A proline sits on a loop just past the end of a helix, its ring offering a small nonpolar surface and its backbone carbonyl a place for a hydrogen bond. It belongs to our target, a pimeloyl-ACP methyl ester carboxylesterase from Catenuloplanes, and our binder is a 116-residue nanobody. Every structure and binding effect we discuss comes from computation, and none has been measured.

The target sequence, possibly one domain of the protein: MSRLPVWFEARGAGPVIIFPCRTRKEHADLAERLADRFRVVRYLPRHVTGIDAPEGDAEDWVTWEEQEDGPAFWGGKPIEDFPVELEVADLHRVADEAGAARFVLAGYSGTAALAAFLAPLTPRAAGLLAGGFPILGSKEYWMGSAEGARLAYLTAGLRALADNAFATALMYRAWHDRDDRPALTALPGPKIVWYGANDGEPGCLLHESRPGIRLARRLRETRAELEACGVTVLELPGLDHLSVQAAPDTVAARLRVLLAGRTW

The starting nanobody: EVQLVESGGGLVQAGGSLGLSCSASGLTSSILFTGWYRQAPGKQREFVARIFSKGGTNYADTVKGRFTISRDNAKNTVYLQMNSLKPEDTAVYYCSSVTKSMKQYWGQGTLVTVSS

The two are predicted to dock like this:
């Protein structure tokens, strides 16, 4: 068994899709539905700080064990910058263990952001499947949201969640100067974005907890630019941010059609 | 910081070949990858090919098998060899580099015209 510094799991055979995850259960339902045509890999990135799993179940959260070159912040020491080279190296280790010379990166919400951030940084990324995140929008909102979450978690004494929010803020800080249009255009294979038509709209829990989020609106406003970069944009009627995550059959059906016959 | 200068553009007949060069100067040790993009009149800029400093290349589907990107590290120069050219390849070709700190730099562009 491989001794990676990160947890990962692979299902199925065929062209490889890799999901960065925040818990061992995240994306599992979608991965199961895609595994009949794809080799689907899910892994926990090194910046994901382990929080004791609810009721002692470690499968939901994994603490980074401190390694020779691992970030000490996840073990209680602050980091200055997002560890881009280490995150890419971990992704490559996961891809090697999965037998993938090339892979498509995929995610939803915060993990879609991470997938979109990482994919242009490696020649092994053949494409991007990103749900519920407005890739071309200003990163300033997301950076500020993460900094606000960090402060709230620190005030509540929830250090591990605060560390995750800080790492997320550092990711957006490293990202915000990048012109994402050439970055998306540089990806040679499939590029698909999806979102619920009601995602982040007034009256839903996500909007009430994160004012100004408006994911569907942000994605509609940038749809033409995304399409000009070769991105297929899917608006899912009647769904919001959370109900898209609860509808893996719907998402898988749309992805299977768009990815039919594709290899990478 | 990083400066990029393209050369090698010109007029060529369909079916012909042309080589482009992109010379980099400045803080070139910080470059993660260098790529070629192209923009035809009235169209959006599109990816053509890229090459990473540590090796590895990517090509747009429309150019696979016809274009080859390569690098000469001693000269800090990236090349794009374009074979079997088509009128649809007519565009201004831009060199672009992305650094390890996620900064992106562009050259001024070089025109390639493919006549039928």
């Amino acid at each position: 068994m491989s001794r990676l510094p990160v947890w990962f799991e692979a299902r199925g055979a065929g062209p490889v899709i890799i999901f960065p995850c925040r818990t061992r259960k995240e994306h599992a339902d979608l991965a199961e539905r895609l595994a009949d045509r794809f080799r689907v890999v899910r892994y926990l990135p090194r910046h994901v700080t382990g929080i004791d799993a609810p009721e002692g179940d470690a499968e939901d959260w994994v603490t980074w064990e401190e390694q020779e070159d691992g970030p000490a912040f996840w073990g209680g020491k602050p980091i200055e910058d997002f560890p881009v080279e280490l995150e890419v190296a971990d992704l490559h280790r996961v891809a090697d263990e999965a037998g993938a010379a090339r892979f498509v990166l995929a995610g939803y919400s915060g993990t879609a952001a991470l997938a979109a951030f990482l994919a242009p940084l490696t020649p092994r990324a053949a494409g991007l499947l990103a749900g519920g995140f407005p890739i071309l929008g200003s990163k300033e909102y997301w950076m500020g949201s993460a900094e606000g979450a960090r402060l709230a978690y620190l005030t509540a004494g929830l250090r591990a969640l605060a560390d995750n929010a800080f790492a997320t803020a550092l990711m957006y800080r490293a990202w915000h100067d990048r012109d994402d249009r050439p970055a998306l255009t540089a990806l040679p294979g499939p590029k698909i974005v999806w979102y619920g038509a009601n995602d982040g709209e007034p009256g839903c829990l996500l909007h009430e907890s994160r004012p100004g989020i408006r994911l569907a609106r942000r994605l509609r406003e940038t749809r033409a630019e995304l399409e000009a970069c070769g991105v297929t944009v899917l608006e899912l009627p009647g769904l919001d941010h959370l109900s898209v995550q609860a509808a893996p059959d719907t998402v898988a059906a749309r992805l299977r059609v768009l990815l039919a016959g594709r290899t990478w | 910081e990083v400066q990029l200068v393209e050369s090698g553009g010109g007029l060529v007949q369909a079916g012909g070949s042309l080589g482009l060069s992109c010379s980099a100067s400045g803080l070139t040790s910080s470059i993660l990858f260098t790529g070629w993009y192209r923009q035809a009149p009235g169209k959006q800029r599109e990816f053509v090919a890229r090459i990473f400093s540590k090796g590895g290349t990517n090509y747009a589907d429309t150019v696979k098998g016809r274009f080859t990107i390569s690098r000469d590290n001693a000269k800090n120069t990236v090349y794009l060899q374009m074979n079997s050219l088509k009128p649809e390849d007519t565009a201004v070709y831009y060199c672009s580099s992305v650094t390890k700190s996620m900064k992106q730099y562009w050259g001024q562009g070089t025109l390639v015209t493919v006549s039928s």

Numbering runs sequentially along each chain, without an antibody scheme. That proline is the target's Pro123, and it follows Pro120, Leu121 and Thr122. The nanobody meets this stretch mainly with CDR2, while its framework lies against the target's Pro182, Thr185, Ala186 and Ala228. All mutations are in the nanobody, and each candidate is built from and compared with the incumbent, the best design so far.

## Candidate 1: F33P and K103Q

We begin with F33P in CDR1 and K103Q in CDR3. Phe33 grazes the target's Pro120, and Lys103 has no lasting contact. The pair is predicted to bind much more weakly, and the complex cannot be placed reliably. Proline removes a backbone NH and could distort the strand leaving CDR1, but we cannot separate the two mutations.

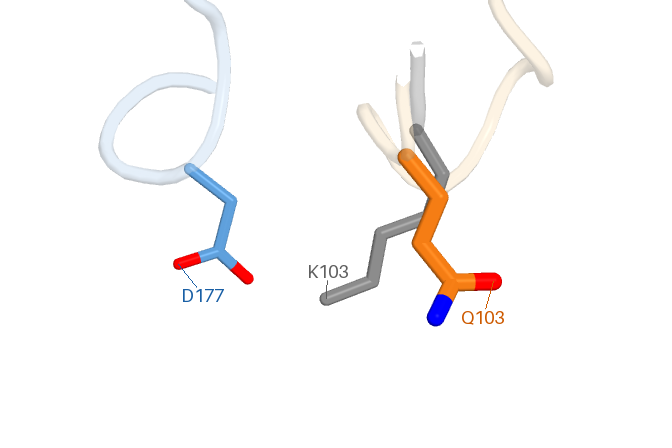
K103Q laid onto the incumbent's pose near target Asp177, with the old side chain gray, the new one orange and the target blue. Here and below, any dashes link polar atoms that lie close in one sampled model; the discussion ignores those that don't recur across predictions.

## Candidate 2: R50S

R50S shortens a CDR2 arginine that hydrogen bonds to the backbone of the target's Pro120 and Thr122. Predicted binding is far weaker, with no trustworthy pose. Carbonyls at the end of a helix are natural partners for a positive hydrogen-bond donor, and serine is probably too short to reach them.

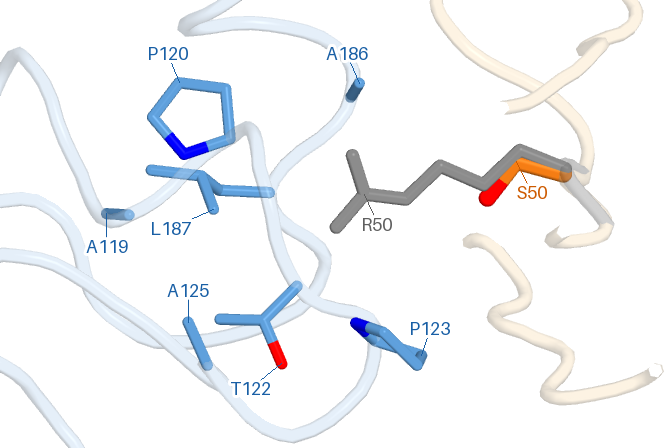
R50S laid onto the incumbent's pose, with target residues including Pro120, Thr122 and Ala186.

## Candidate 3: N58D and M102A

Asn58 in CDR2 rests against the target's Pro123 and hydrogen bonds to its backbone, while Met102 in CDR3 touches the target's Leu121. With N58D and M102A together, the nanobody is predicted to bind far more weakly. Its placement becomes uncertain. Aspartate cannot ordinarily donate to a carbonyl, and alanine gives up nonpolar surface, so either could be responsible.

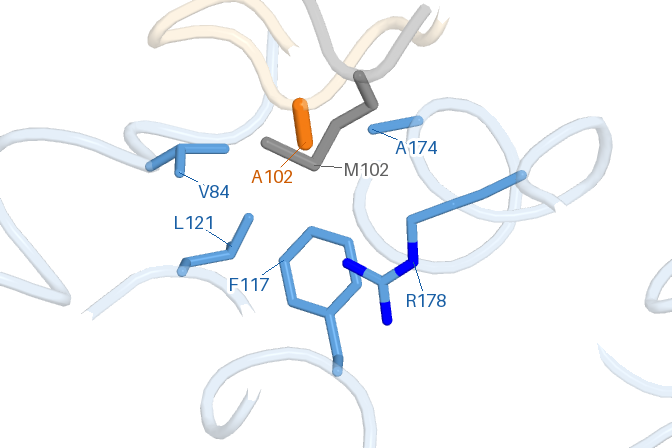
M102A, with target Val84, Phe117, Leu121, Ala174 and Arg178.

## Candidate 4: N58F

N58F replaces the same asparagine, which has both a surface contact and a hydrogen bond at the target's Pro123. The prediction is for much weaker binding, without a dependable pose. Aromatic rings often stack well on proline, but phenylalanine, like aspartate, lacks a side-chain donor. That hydrogen bond may matter more than added surface.

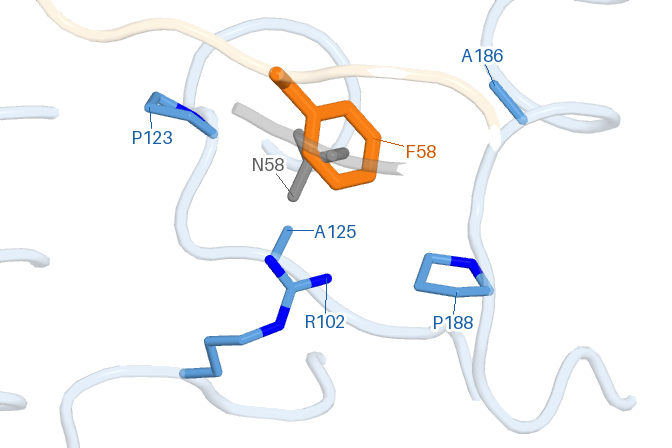
N58F, with target residues including Pro123, Ala125 and Pro188.

## Candidate 5: V98M and K100R

Now we change CDR3 with V98M and K100R. Val98 has no consistent partner, and Lys100 only brushes the target's Glu85. This candidate is predicted to bind much more tightly and becomes the incumbent, so both mutations carry forward.

Met98 lies against the target's Arg178, while Arg100 still just brushes Glu85. Elsewhere, the nanobody's Tyr37 gains a hydrogen bond to the backbone of target Pro182, and Met102 gains contact with target Phe117. Methionine's longer reach plausibly helps seat the loop, though neither mutation can take the credit alone.

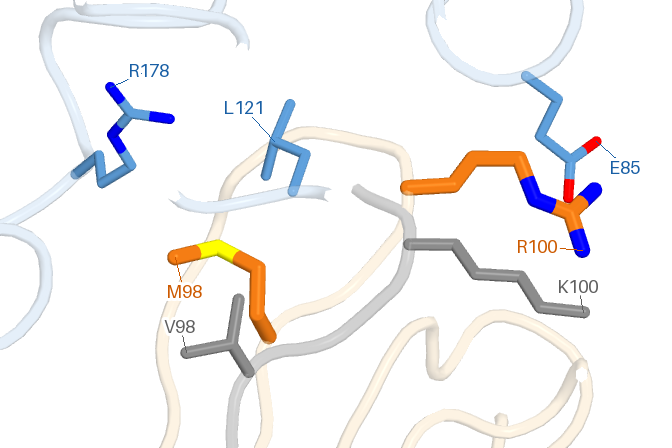
V98M and K100R, with target Glu85, Leu121 and Arg178.

## Candidate 6: S101V

S101V alters a CDR3 serine that lightly touches the target's Ala174. The result is predicted to bind more weakly than the incumbent. Valine finds no persistent contact. Its branched shape may suit the loop less well, but so faint a lost contact explains little.

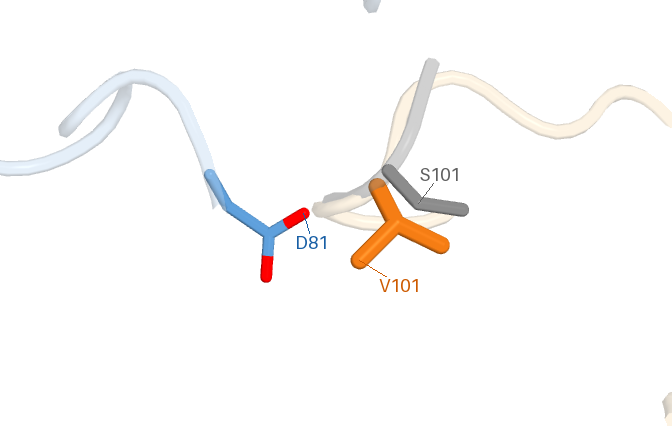
S101V, with target Asp81.

## Candidate 7: F52W and M98V

F52W enlarges a CDR2 ring lying across the target's Leu121, Thr122 and Pro123, and M98V restores valine where methionine meets the target's Arg178. Together they are predicted to bind far more weakly, and no clear pose emerges. Crowding at the ring and lost reach in CDR3 are both possible causes.

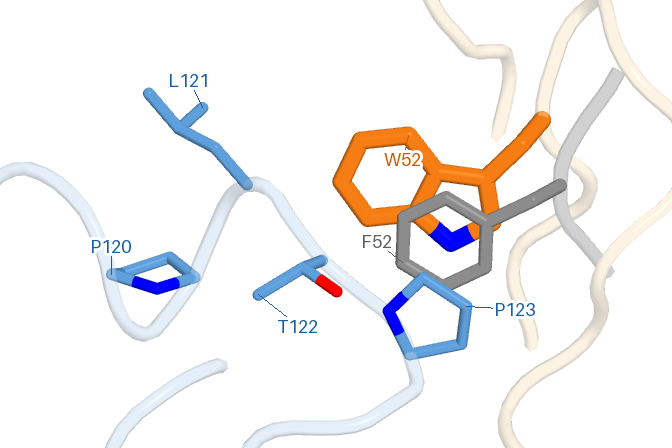
F52W, with target Pro120, Leu121, Thr122 and Pro123.

## Candidate 8: T99N and M102A

T99N and M102A both fall in CDR3. Thr99 holds no regular contact, whereas Met102 now nestles among the target's Val84, Phe117, Leu121 and Ala174. Much weaker binding is predicted, and the docking is unreliable. Emptying that nonpolar pocket looks the likelier cause, although the pair cannot establish it.

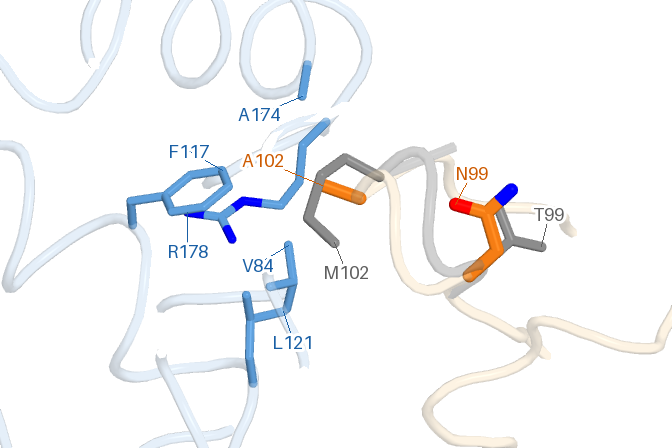
T99N and M102A laid onto the incumbent's pose, with target Val84, Phe117, Leu121, Ala174 and Arg178.

## Candidate 9: M102A

Here M102A comes alone, trimming the side chain that touches the target's Val84, Phe117, Leu121 and Ala174. The candidate is predicted to bind much more weakly.

Of those partners, alanine keeps only Phe117. The nanobody's Leu32 and Met98 pick up Leu121, and Phe47 forms a backbone hydrogen bond to target Thr185, while Tyr37 loses its bond to Pro182. This rearrangement apparently cannot make up for a poorly filled pocket. M102A could therefore account for candidate 8, and perhaps candidate 3, leaving their other mutations unjudged.

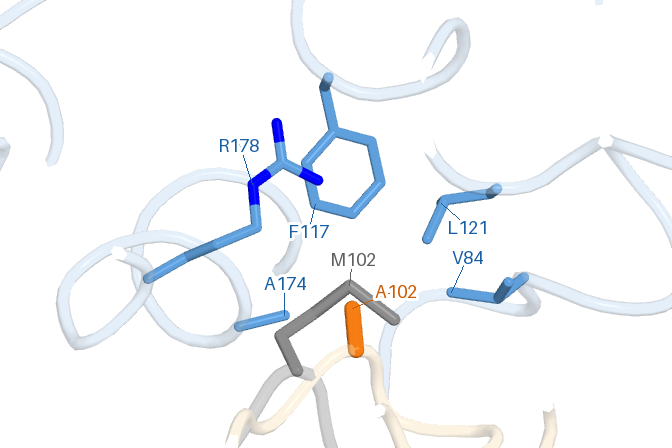
M102A, with target Val84, Phe117, Leu121, Ala174 and Arg178.

## Candidate 10: F52W

We also see F52W by itself, at the ring covering the target's Leu121, Thr122 and Pro123. Binding is predicted to be far weaker, and the model settles on no convincing arrangement. Phenylalanine seems to fit this stretch closely, leaving little room for tryptophan's larger ring system. This mutation alone is enough to explain candidate 7.

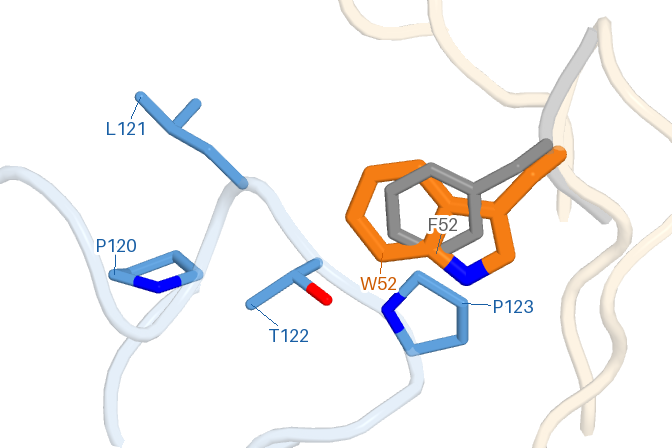
F52W, with target Pro120 through Pro123.

## Candidate 11: G56F

G56F puts a ring on a CDR2 glycine that only skims the target's Pro123. This nanobody is predicted to bind much more weakly, with its position left in doubt. The large, rigid ring may not fit beside the proline, though without a reliable pose that remains a guess.

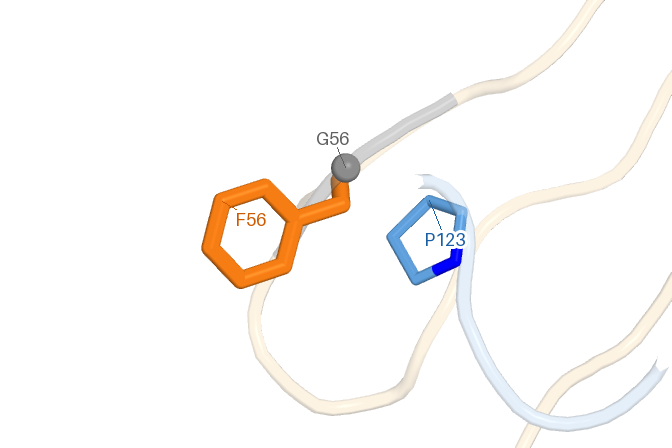
G56F, with target Pro123.

## Candidate 12: F52W and M98Q

This candidate pairs F52W, at the contact with the target's Leu121 through Pro123, with M98Q, at the contact with its Arg178. We get a prediction of far weaker binding and no credible pose. Since tryptophan does this alone, we learn little about glutamine at position 98.

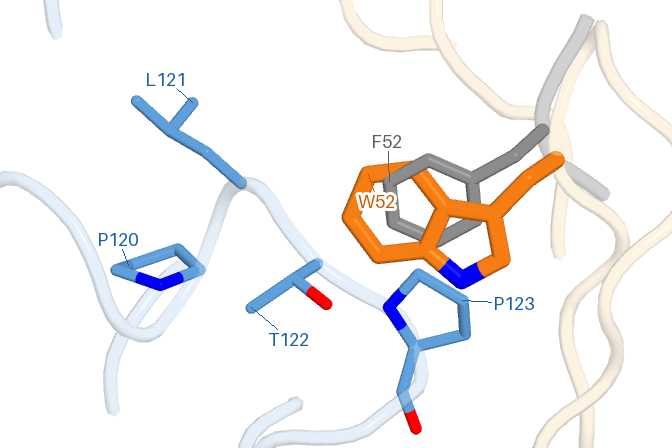
F52W, with target Pro120, Leu121, Thr122 and Pro123.

## Candidate 13: K103R

K103R keeps the positive charge of a CDR3 lysine that now makes glancing contact with the target's Asp177. It is predicted to bind about as tightly as the incumbent, which stays. Arginine does lie more fully against Asp177, but no salt bridge appears, and the extra contact seems to be worth little.

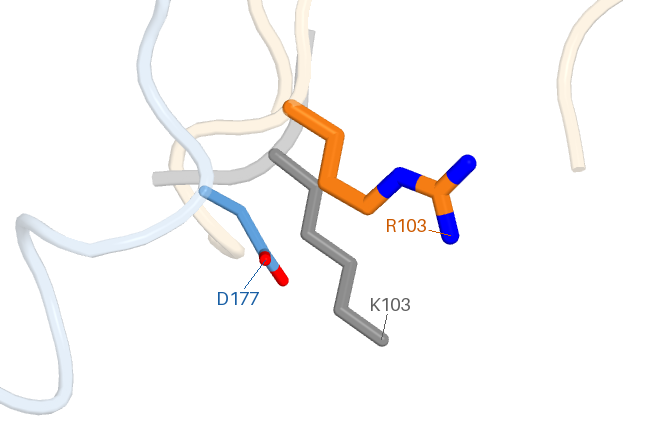
K103R, with target Asp177.

## Candidate 14: K54E

K54E reverses the charge of a CDR2 lysine that forms a salt bridge with the target's Glu85. The candidate is predicted to bind more tightly, and it takes over as incumbent.

Glu54 has no stable target contact, so the contacts do not explain the gain. Exposed salt bridges often contribute little, because both partners give up water to form them. Removing the lysine might also leave Glu85 freer for the nanobody's Arg100, but that is speculation.

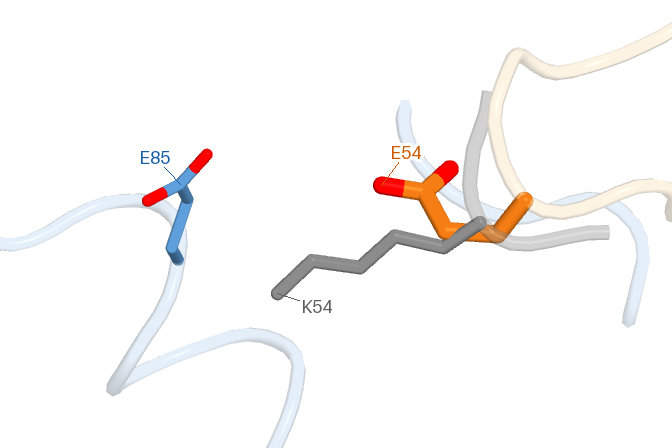
K54E, with target Glu85.

## Candidate 15: G56I

G56I places a branched aliphatic side chain on the glycine that skims the target's Pro123. Tighter binding is predicted, and the mutation is kept.

Ile56 sits against Pro123. The nanobody's Glu46 gains contact with target Thr185, Phe47 forms a backbone hydrogen bond to that threonine, and Arg50 regains its bond to the Thr122 backbone. In exchange, Tyr37 loses its hydrogen bond to Pro182, Arg50 its contact with Ala186, and Met102 its contact with Phe117. Isoleucine probably covers the proline where phenylalanine is too bulky, although that ring was tried before K54E.

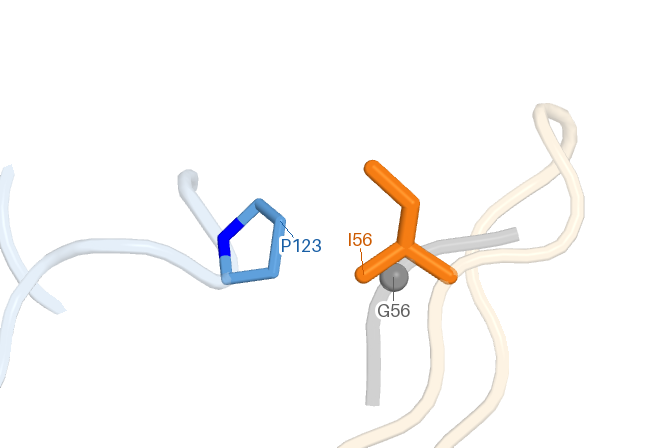
G56I, with target Pro123.

## The resulting design

The best design overall is candidate 15, carrying K54E, G56I, V98M and K100R: EVQLVESGGGLVQAGGSLGLSCSASGLTSSILFTGWYRQAPGKQREFVARIFSEGITNYADTVKGRFTISRDNAKNTVYLQMNSLKPEDTAVYYCSSMTRSMKQYWGQGTLVTVSS

It is predicted to bind much more tightly than the starting nanobody, with a confidently modelled interface. In that model, its Arg100 forms a salt bridge with target Glu85, its Leu32 and Phe33 touch Leu121, and its Gln104 meets Arg178 and hydrogen bonds to the backbone of Asp179.

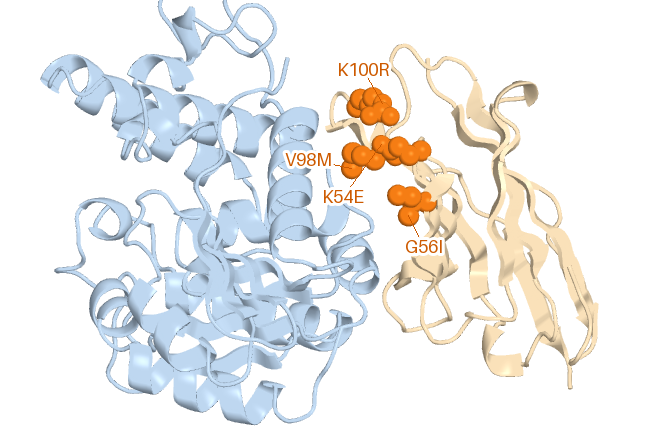
The whole final complex, with the target pale blue, the binder pale orange and the side chains that differ from the start as orange spheres.

## What this target wants

The predictions favor a close fit around the target's Pro120 through Pro123. On the nanobody, that means hydrogen-bond donors at Arg50 and Asn58 for the backbone, phenylalanine at 52 across the surface, and isoleucine at 56 beside the proline.

In CDR3, they favor a long nonpolar side chain, Met102, among the target's Val84, Leu121 and Ala174. Met98 by target Arg178 and Arg100 by target Glu85 are supported as a pair, while in CDR2 glutamate is preferred to lysine at 54. The framework's Tyr37, Phe47 and Trp106 cover the target's Pro182, Thr185 and Ala186, though no mutation tests them.

The predictions argue against shortening the nanobody's Arg50 or Met102, enlarging Phe52 to tryptophan, putting phenylalanine at 56 or 58, or placing valine at 101. At this site, they reward side chains of the right size and reach more consistently than added bulk or an extra charged contact.